User: The target is the bacterial HTH-type transcriptional regulator MtrR: MGRPRASAEIRRQQILAAAKRCFRRKGYAPTTMDEIAAEYGLSKGSIYWYYPSKKAVLTDLFQVWVEETLNRVITDIGDIPSARDKLIAMGEFFARSLHEDIELYMSTGT
The starting nanobody, numbered sequentially like the target, is: EVQLVESGGGLVQAGGSLRLSCVASGITISNHALAWYRQPPGNERDWVATIYDGETDYADSVKGRFTVSRDNAKNTLYLQMNSLEPEDTATYYCWDRKNDIWGQGTLVTVSS

In silico complex, binder last:
């Protein structure tokens, strides 16, 4: 019997939030799956059910970041009438977001 | 048909060893995230070990006693179980996480 889709997605989001806190605190390289599990408040087995590795966790964090950034871009530039000006604004938004968000993960020990 | 088939279970005395095998047919598992789970009598299925991308990890209760490995040429996942304890008594299942396929299980009984 399969797990409900909504419950699985909530669980993934909770794991990603815990991993993000660990990565921000001490960086990606020194963070372990044991530490993510402890931050989440459940067993390592609960993490491995969803993610086979720390790299898989980071990959999904990046995908979520891209999706969230794109949604913010659409919200912020949706009323700009010129296609050219939309593209410029989008490029600037992503560049700023990348600088602020990704460097934080990489700022220590990477 | 795609199948995972576990074997190697049985009755063993505490302190003994067993090697479980999980043979895949109908798919190639060489680059898949694979895991062993176990279900003690009357309890939920618990994670035992994972192998993926050259890395392994283990539940604390089995660390140092169990070793997971794979043989890509034989399309087989293994679990070497040493220093067995009565608490290791369970039905052991292999899981191909990529395809969400489980084997039928193999019973391990550890007697004191």

Reply: All structures and effects on binding here are computed predictions, with no experiment behind them.

User: What does A33L+D53E, in CDR1 and CDR2, do?

Reply: It is predicted to diminish binding sharply. Binder A33 originally rests against target P52, while binder D53 has no stable partner. The variant cannot be placed reliably, so the loss can't be traced to either mutation.

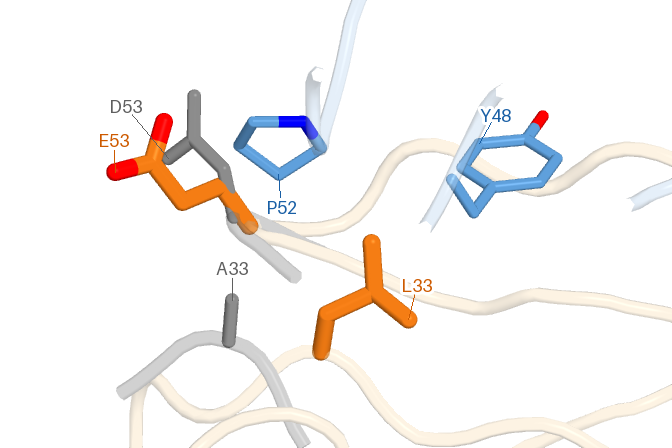
A33L+D53E near target Y48 and P52, with old side chains gray, new ones orange and target residues blue. In every panel, a dashed line is a polar contact in that particular model; the text counts only contacts that most of the models share.

User: And Y52F, in CDR2?

Reply: Predicted binding is essentially unchanged. Either ring lies against target P52, suggesting that this contact doesn't need the hydroxyl. The starting design remains the current lead.

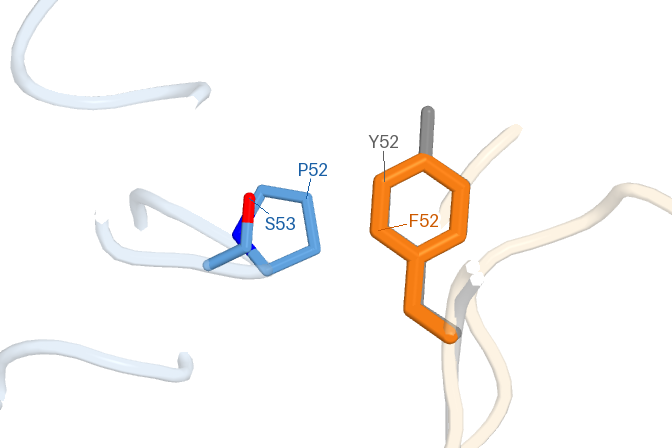
Y52F beside target P52 and S53.

User: What about R97H, in CDR3?

Reply: Predicted binding is improved, making this the current lead. Histidine keeps arginine's hydrogen bonds to the backbone of target W49 and Y50, though it gives up the packing against Y50 and P52. Being mostly neutral, it also removes a positive charge near target R12, which may help. Elsewhere, binder R45 now touches target M1.

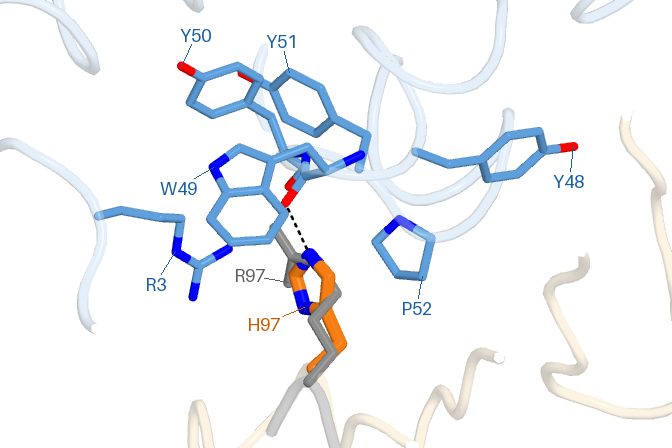
R97H with target R3 and Y48 through P52.

User: How does A33V fare?

Reply: Predicted binding is greatly reduced, and no dependable pose emerges. Valine adds just two methyl groups, so the space where alanine meets target P52 may be very tight.

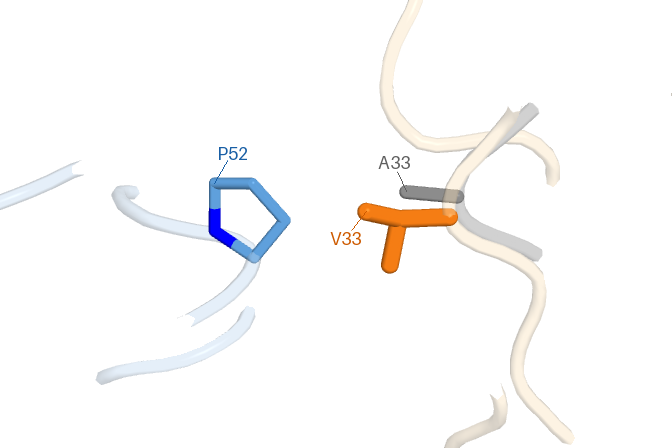
A33V next to target P52.

User: What about D57E+D100L, in CDR2 and CDR3?

Reply: The pair is predicted to diminish binding severely. Binder D57 forms a salt bridge with target K44 and a hydrogen bond to Y48, nestling against both, whereas D100 only grazes target M1 and R3. The new binding mode is too uncertain to show which change matters.

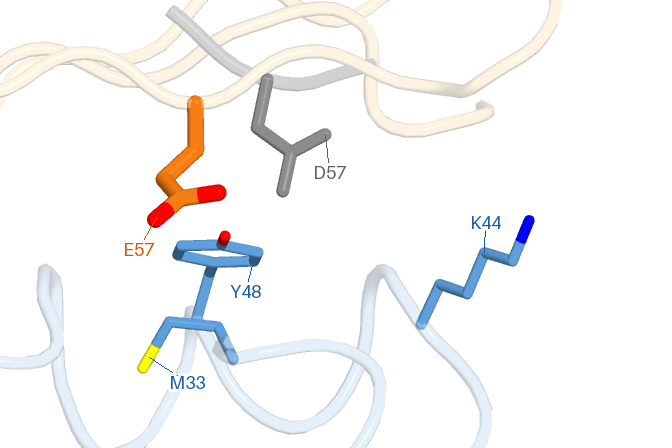
D57E with target M33, K44 and Y48.

User: And Y58M+H97Y, in CDR2 and CDR3?

Reply: This design is predicted to boost binding and becomes the current lead. Binder M58 keeps a backbone hydrogen bond to target K44. Y97 trades histidine's hydrogen bonds for one to the target Y48 backbone and settles against Y48 and P52, while binder T50 also reaches P52. Aromatic rings generally sit well against proline, but this comparison can't divide the credit between the mutations.

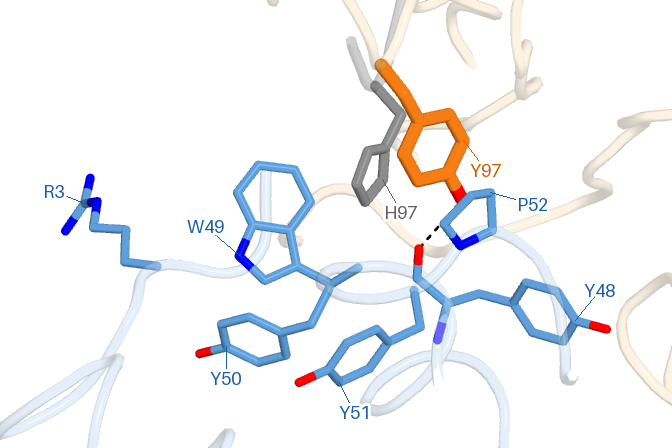
H97Y with target R3 and Y48 through P52.

User: What does D57E do by itself?

Reply: Predicted binding is greatly reduced. Glutamate keeps the salt bridge to target K44 and still touches Y48, but loses the Y48 hydrogen bond and the close fit against K44. New salt bridges, from binder D53 to target K55 and binder D60 to target K44, don't compensate. One extra methylene apparently upsets the geometry.

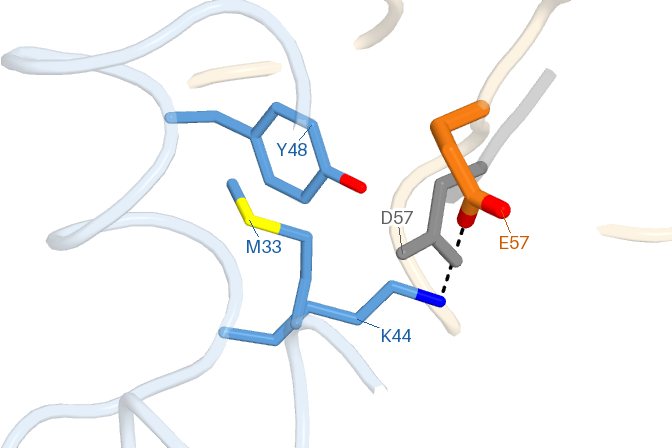
D57E with target M33, K44 and Y48.

User: How about Y97S?

Reply: It is predicted to diminish binding drastically, leaving no trustworthy pose. Serine is probably too short to replace tyrosine's contacts with target Y48 and P52.

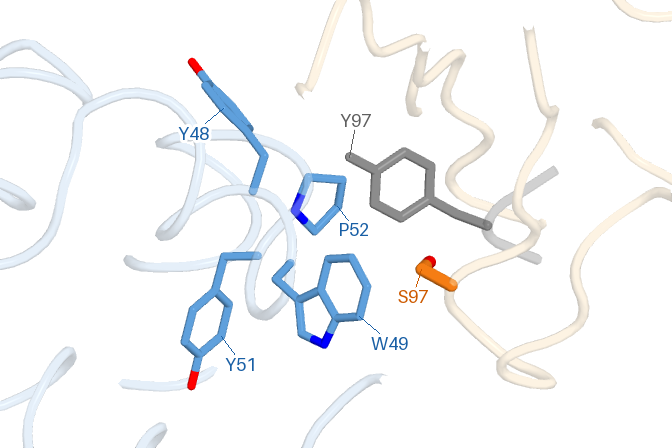
Y97S with target Y48, W49, Y51 and P52.

User: And D57N?

Reply: Predicted binding is sharply reduced. Asparagine has aspartate's size without its charge. It still touches target Y48 and finds a hydrogen bond to the P52 backbone, but both the K44 salt bridge and the Y48 hydrogen bond disappear. Binder W47 also loses contact with target K44, and binder T50 with target Y48, so matching size alone seems insufficient.

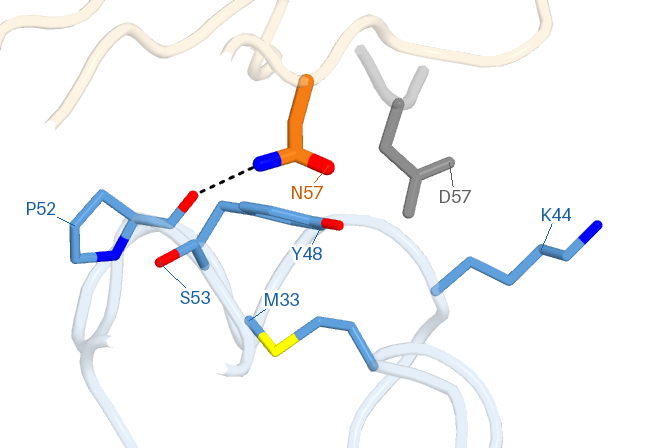
D57N with target M33, K44, Y48, P52 and S53.

User: What happens with Y52A+D57Y?

Reply: Predicted binding is again much reduced. Binder A52 still touches target P52, while Y57 lies against target Y48 and S53, without aspartate's salt bridge or hydrogen bond. Given the single mutations at 57, that loss could suffice, though the missing ring at 52 may contribute.

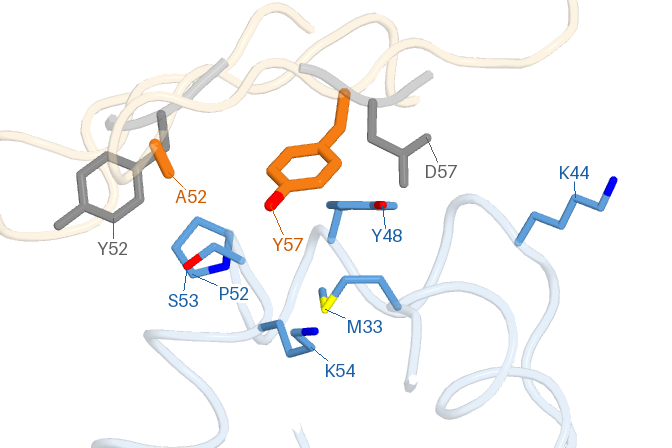
Y52A+D57Y with target M33, K44, Y48, P52, S53 and K54.

User: What about M58L?

Reply: Predicted binding is about the same, and the current lead keeps M58. Leucine preserves the hydrogen bond to target K44, which uses the binder's backbone and so plausibly tolerates different side chains. A salt bridge appears between binder K63 and target D34 without evident benefit.

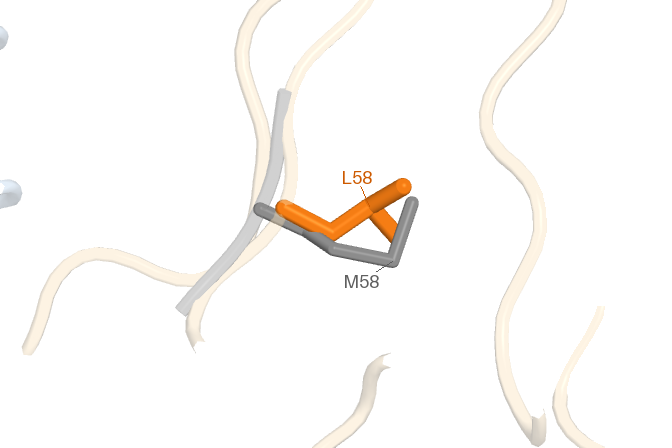
M58L, with no target residue close enough to be drawn.

User: And Y52F+Y97F?

Reply: The pair is predicted to diminish binding. Binder F52 keeps its contact with target P52 and adds S53. F97 rests against target Y50, Y51 and P52, losing both the hydrogen bond and the packing at Y48, and binder T50 leaves P52. Since Y52F was neutral earlier, the missing hydroxyl at 97 is the likelier cause, although Y97F isn't tested alone.

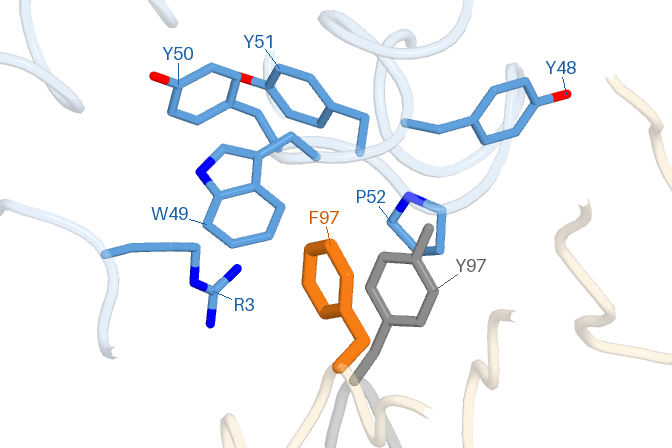
Y97F with target R3 and Y48 through P52.

User: How does D57Q fare?

Reply: Predicted binding is heavily reduced. Glutamine still touches and hydrogen-bonds to target Y48 but loses its hold on K44, and binder T50 comes away from Y48. This complements glutamate, which keeps the salt bridge but not the hydrogen bond. The position seems to need both at once.

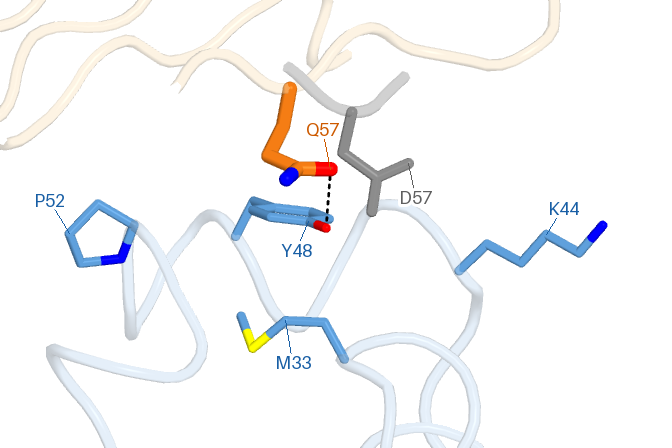
D57Q with target M33, K44, Y48 and P52.

User: What about T50E+W95Y, in CDR2 and CDR3?

Reply: It is predicted to diminish binding greatly, with no reliable placement. In the current lead, binder T50 sits against target Y48 and P52, and binder W95 against target W49. A charge among those rings could be costly, as could a smaller aromatic at 95, but the two can't be separated.

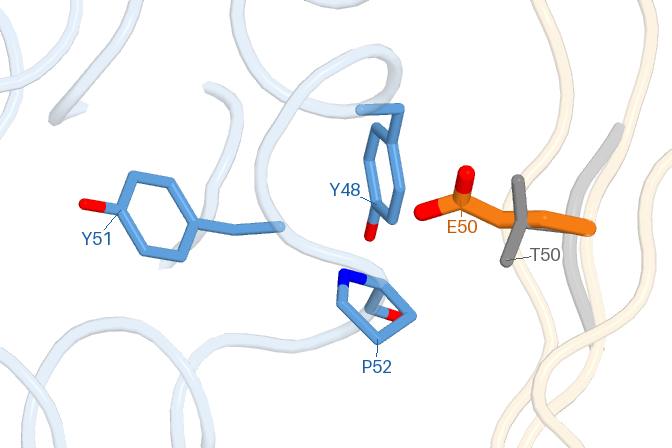
T50E, overlaid on the earlier design's pose, with target Y48, Y51 and P52.

User: And A33L+Y52L?

Reply: Predicted binding is drastically reduced, and the pose is unresolved. Both original residues touch target P52. Crowding at binder position 33 would fit the valine result, but losing the ring at 52 could matter too.

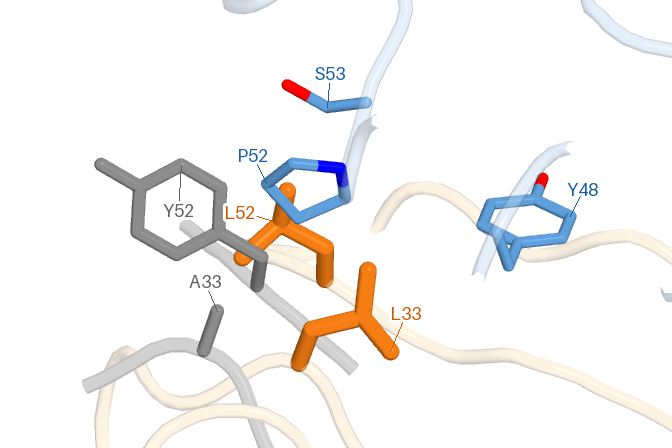
A33L+Y52L with target Y48, P52 and S53.

User: What does A33M do?

Reply: It too is predicted to diminish binding severely, with no convincing complex. Methionine is flexible and unbranched, yet fares like valine, suggesting that bulk itself is the problem beside target P52.

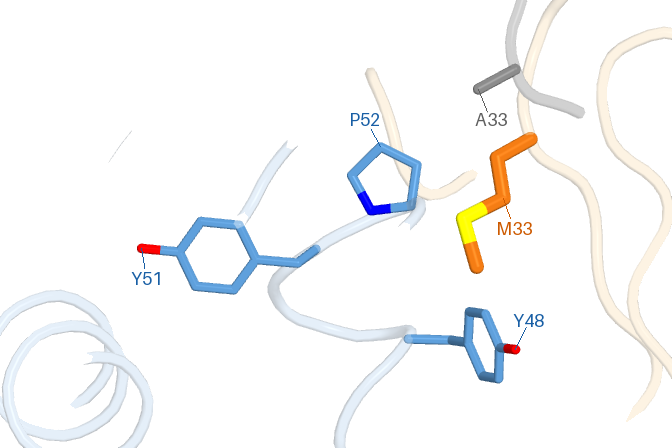
A33M with target Y48, Y51 and P52.

User: How about D53E+Y97R?

Reply: Predicted binding is reduced. Binder E53 merely brushes target K55. R97 returns to hydrogen bonding with the target W49 and Y50 backbone and lying against Y50 and P52, giving up tyrosine's Y48 contacts. Binder T50 also loses touch with target P52.

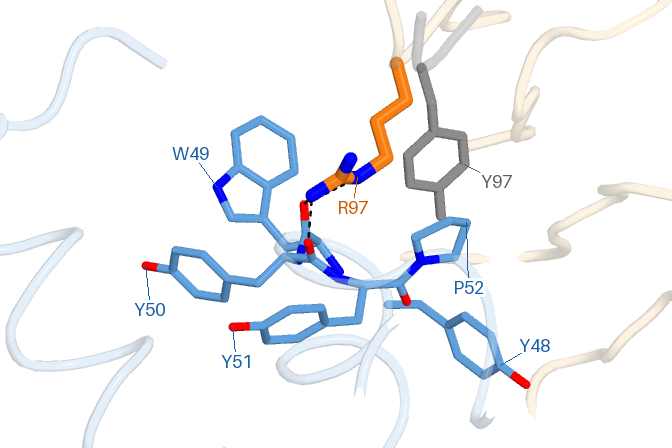
Y97R with target Y48 through P52.

User: And Y97R alone?

Reply: That is also predicted to diminish binding, so D53E isn't needed for a loss. Arginine makes the same contacts, here with its charge close to target R12. With M58 held constant, tyrosine outperforms arginine, perhaps by engaging target Y48 and avoiding that repulsion.

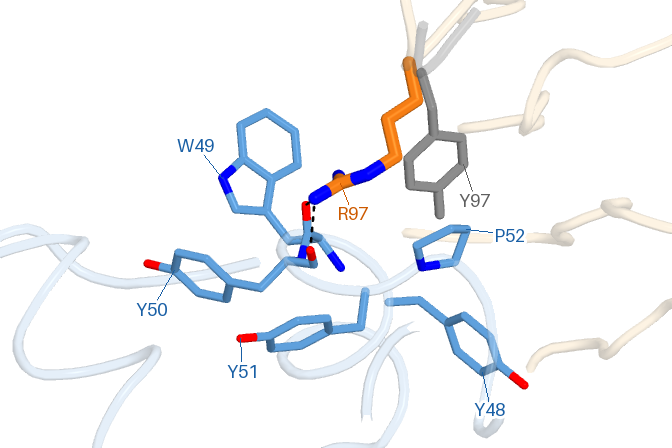
Y97R alone with target Y48 through P52.

User: Which design is best overall?

Reply: The current lead, which carries Y58M+R97Y relative to the start. Its predicted binding is greatly improved, though confidence in the modelled interface is only moderate.

Its sequence is: EVQLVESGGGLVQAGGSLRLSCVASGITISNHALAWYRQPPGNERDWVATIYDGETDMADSVKGRFTVSRDNAKNTLYLQMNSLEPEDTATYYCWDYKNDIWGQGTLVTVSS

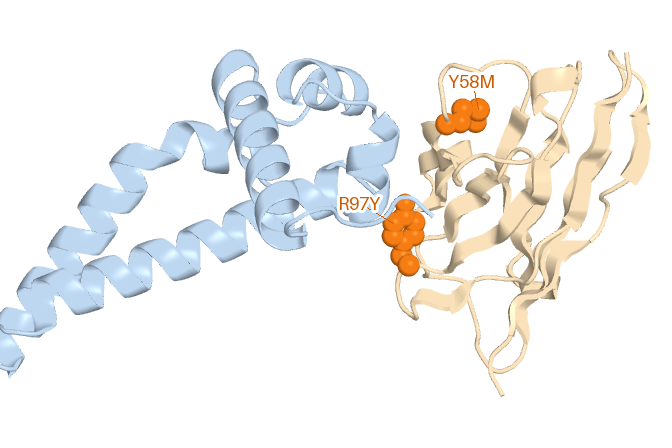
The whole final complex, with the target pale blue, the binder pale orange and side chains that differ from the start as orange spheres.

User: What does this target want from a binder?

Reply: The predictions favor a close fit around target K44, Y48, W49 and P52. Binder position 57 calls for aspartate, whose short acidic side chain engages K44 and Y48 together. Position 97 does best with tyrosine, which hydrogen-bonds to the target Y48 backbone and rests against Y48 and P52. Position 33 favors alanine, apparently for lack of room.

Binder position 52 accepts tyrosine or phenylalanine, and 58, which binds through its backbone, accepts methionine or leucine. Binder T50 and W95 are prudent to keep, though they are only changed together. Framework residues complete the modelled interface but go untested: binder Y37 and W102 meet target W49, and binder W47 meets target K44, G45 and Y48.

The predictions argue against bulk at binder position 33, longer or uncharged residues at 57, and serine or arginine at 97. Extra salt bridges elsewhere don't appear to make up for disturbing these central contacts.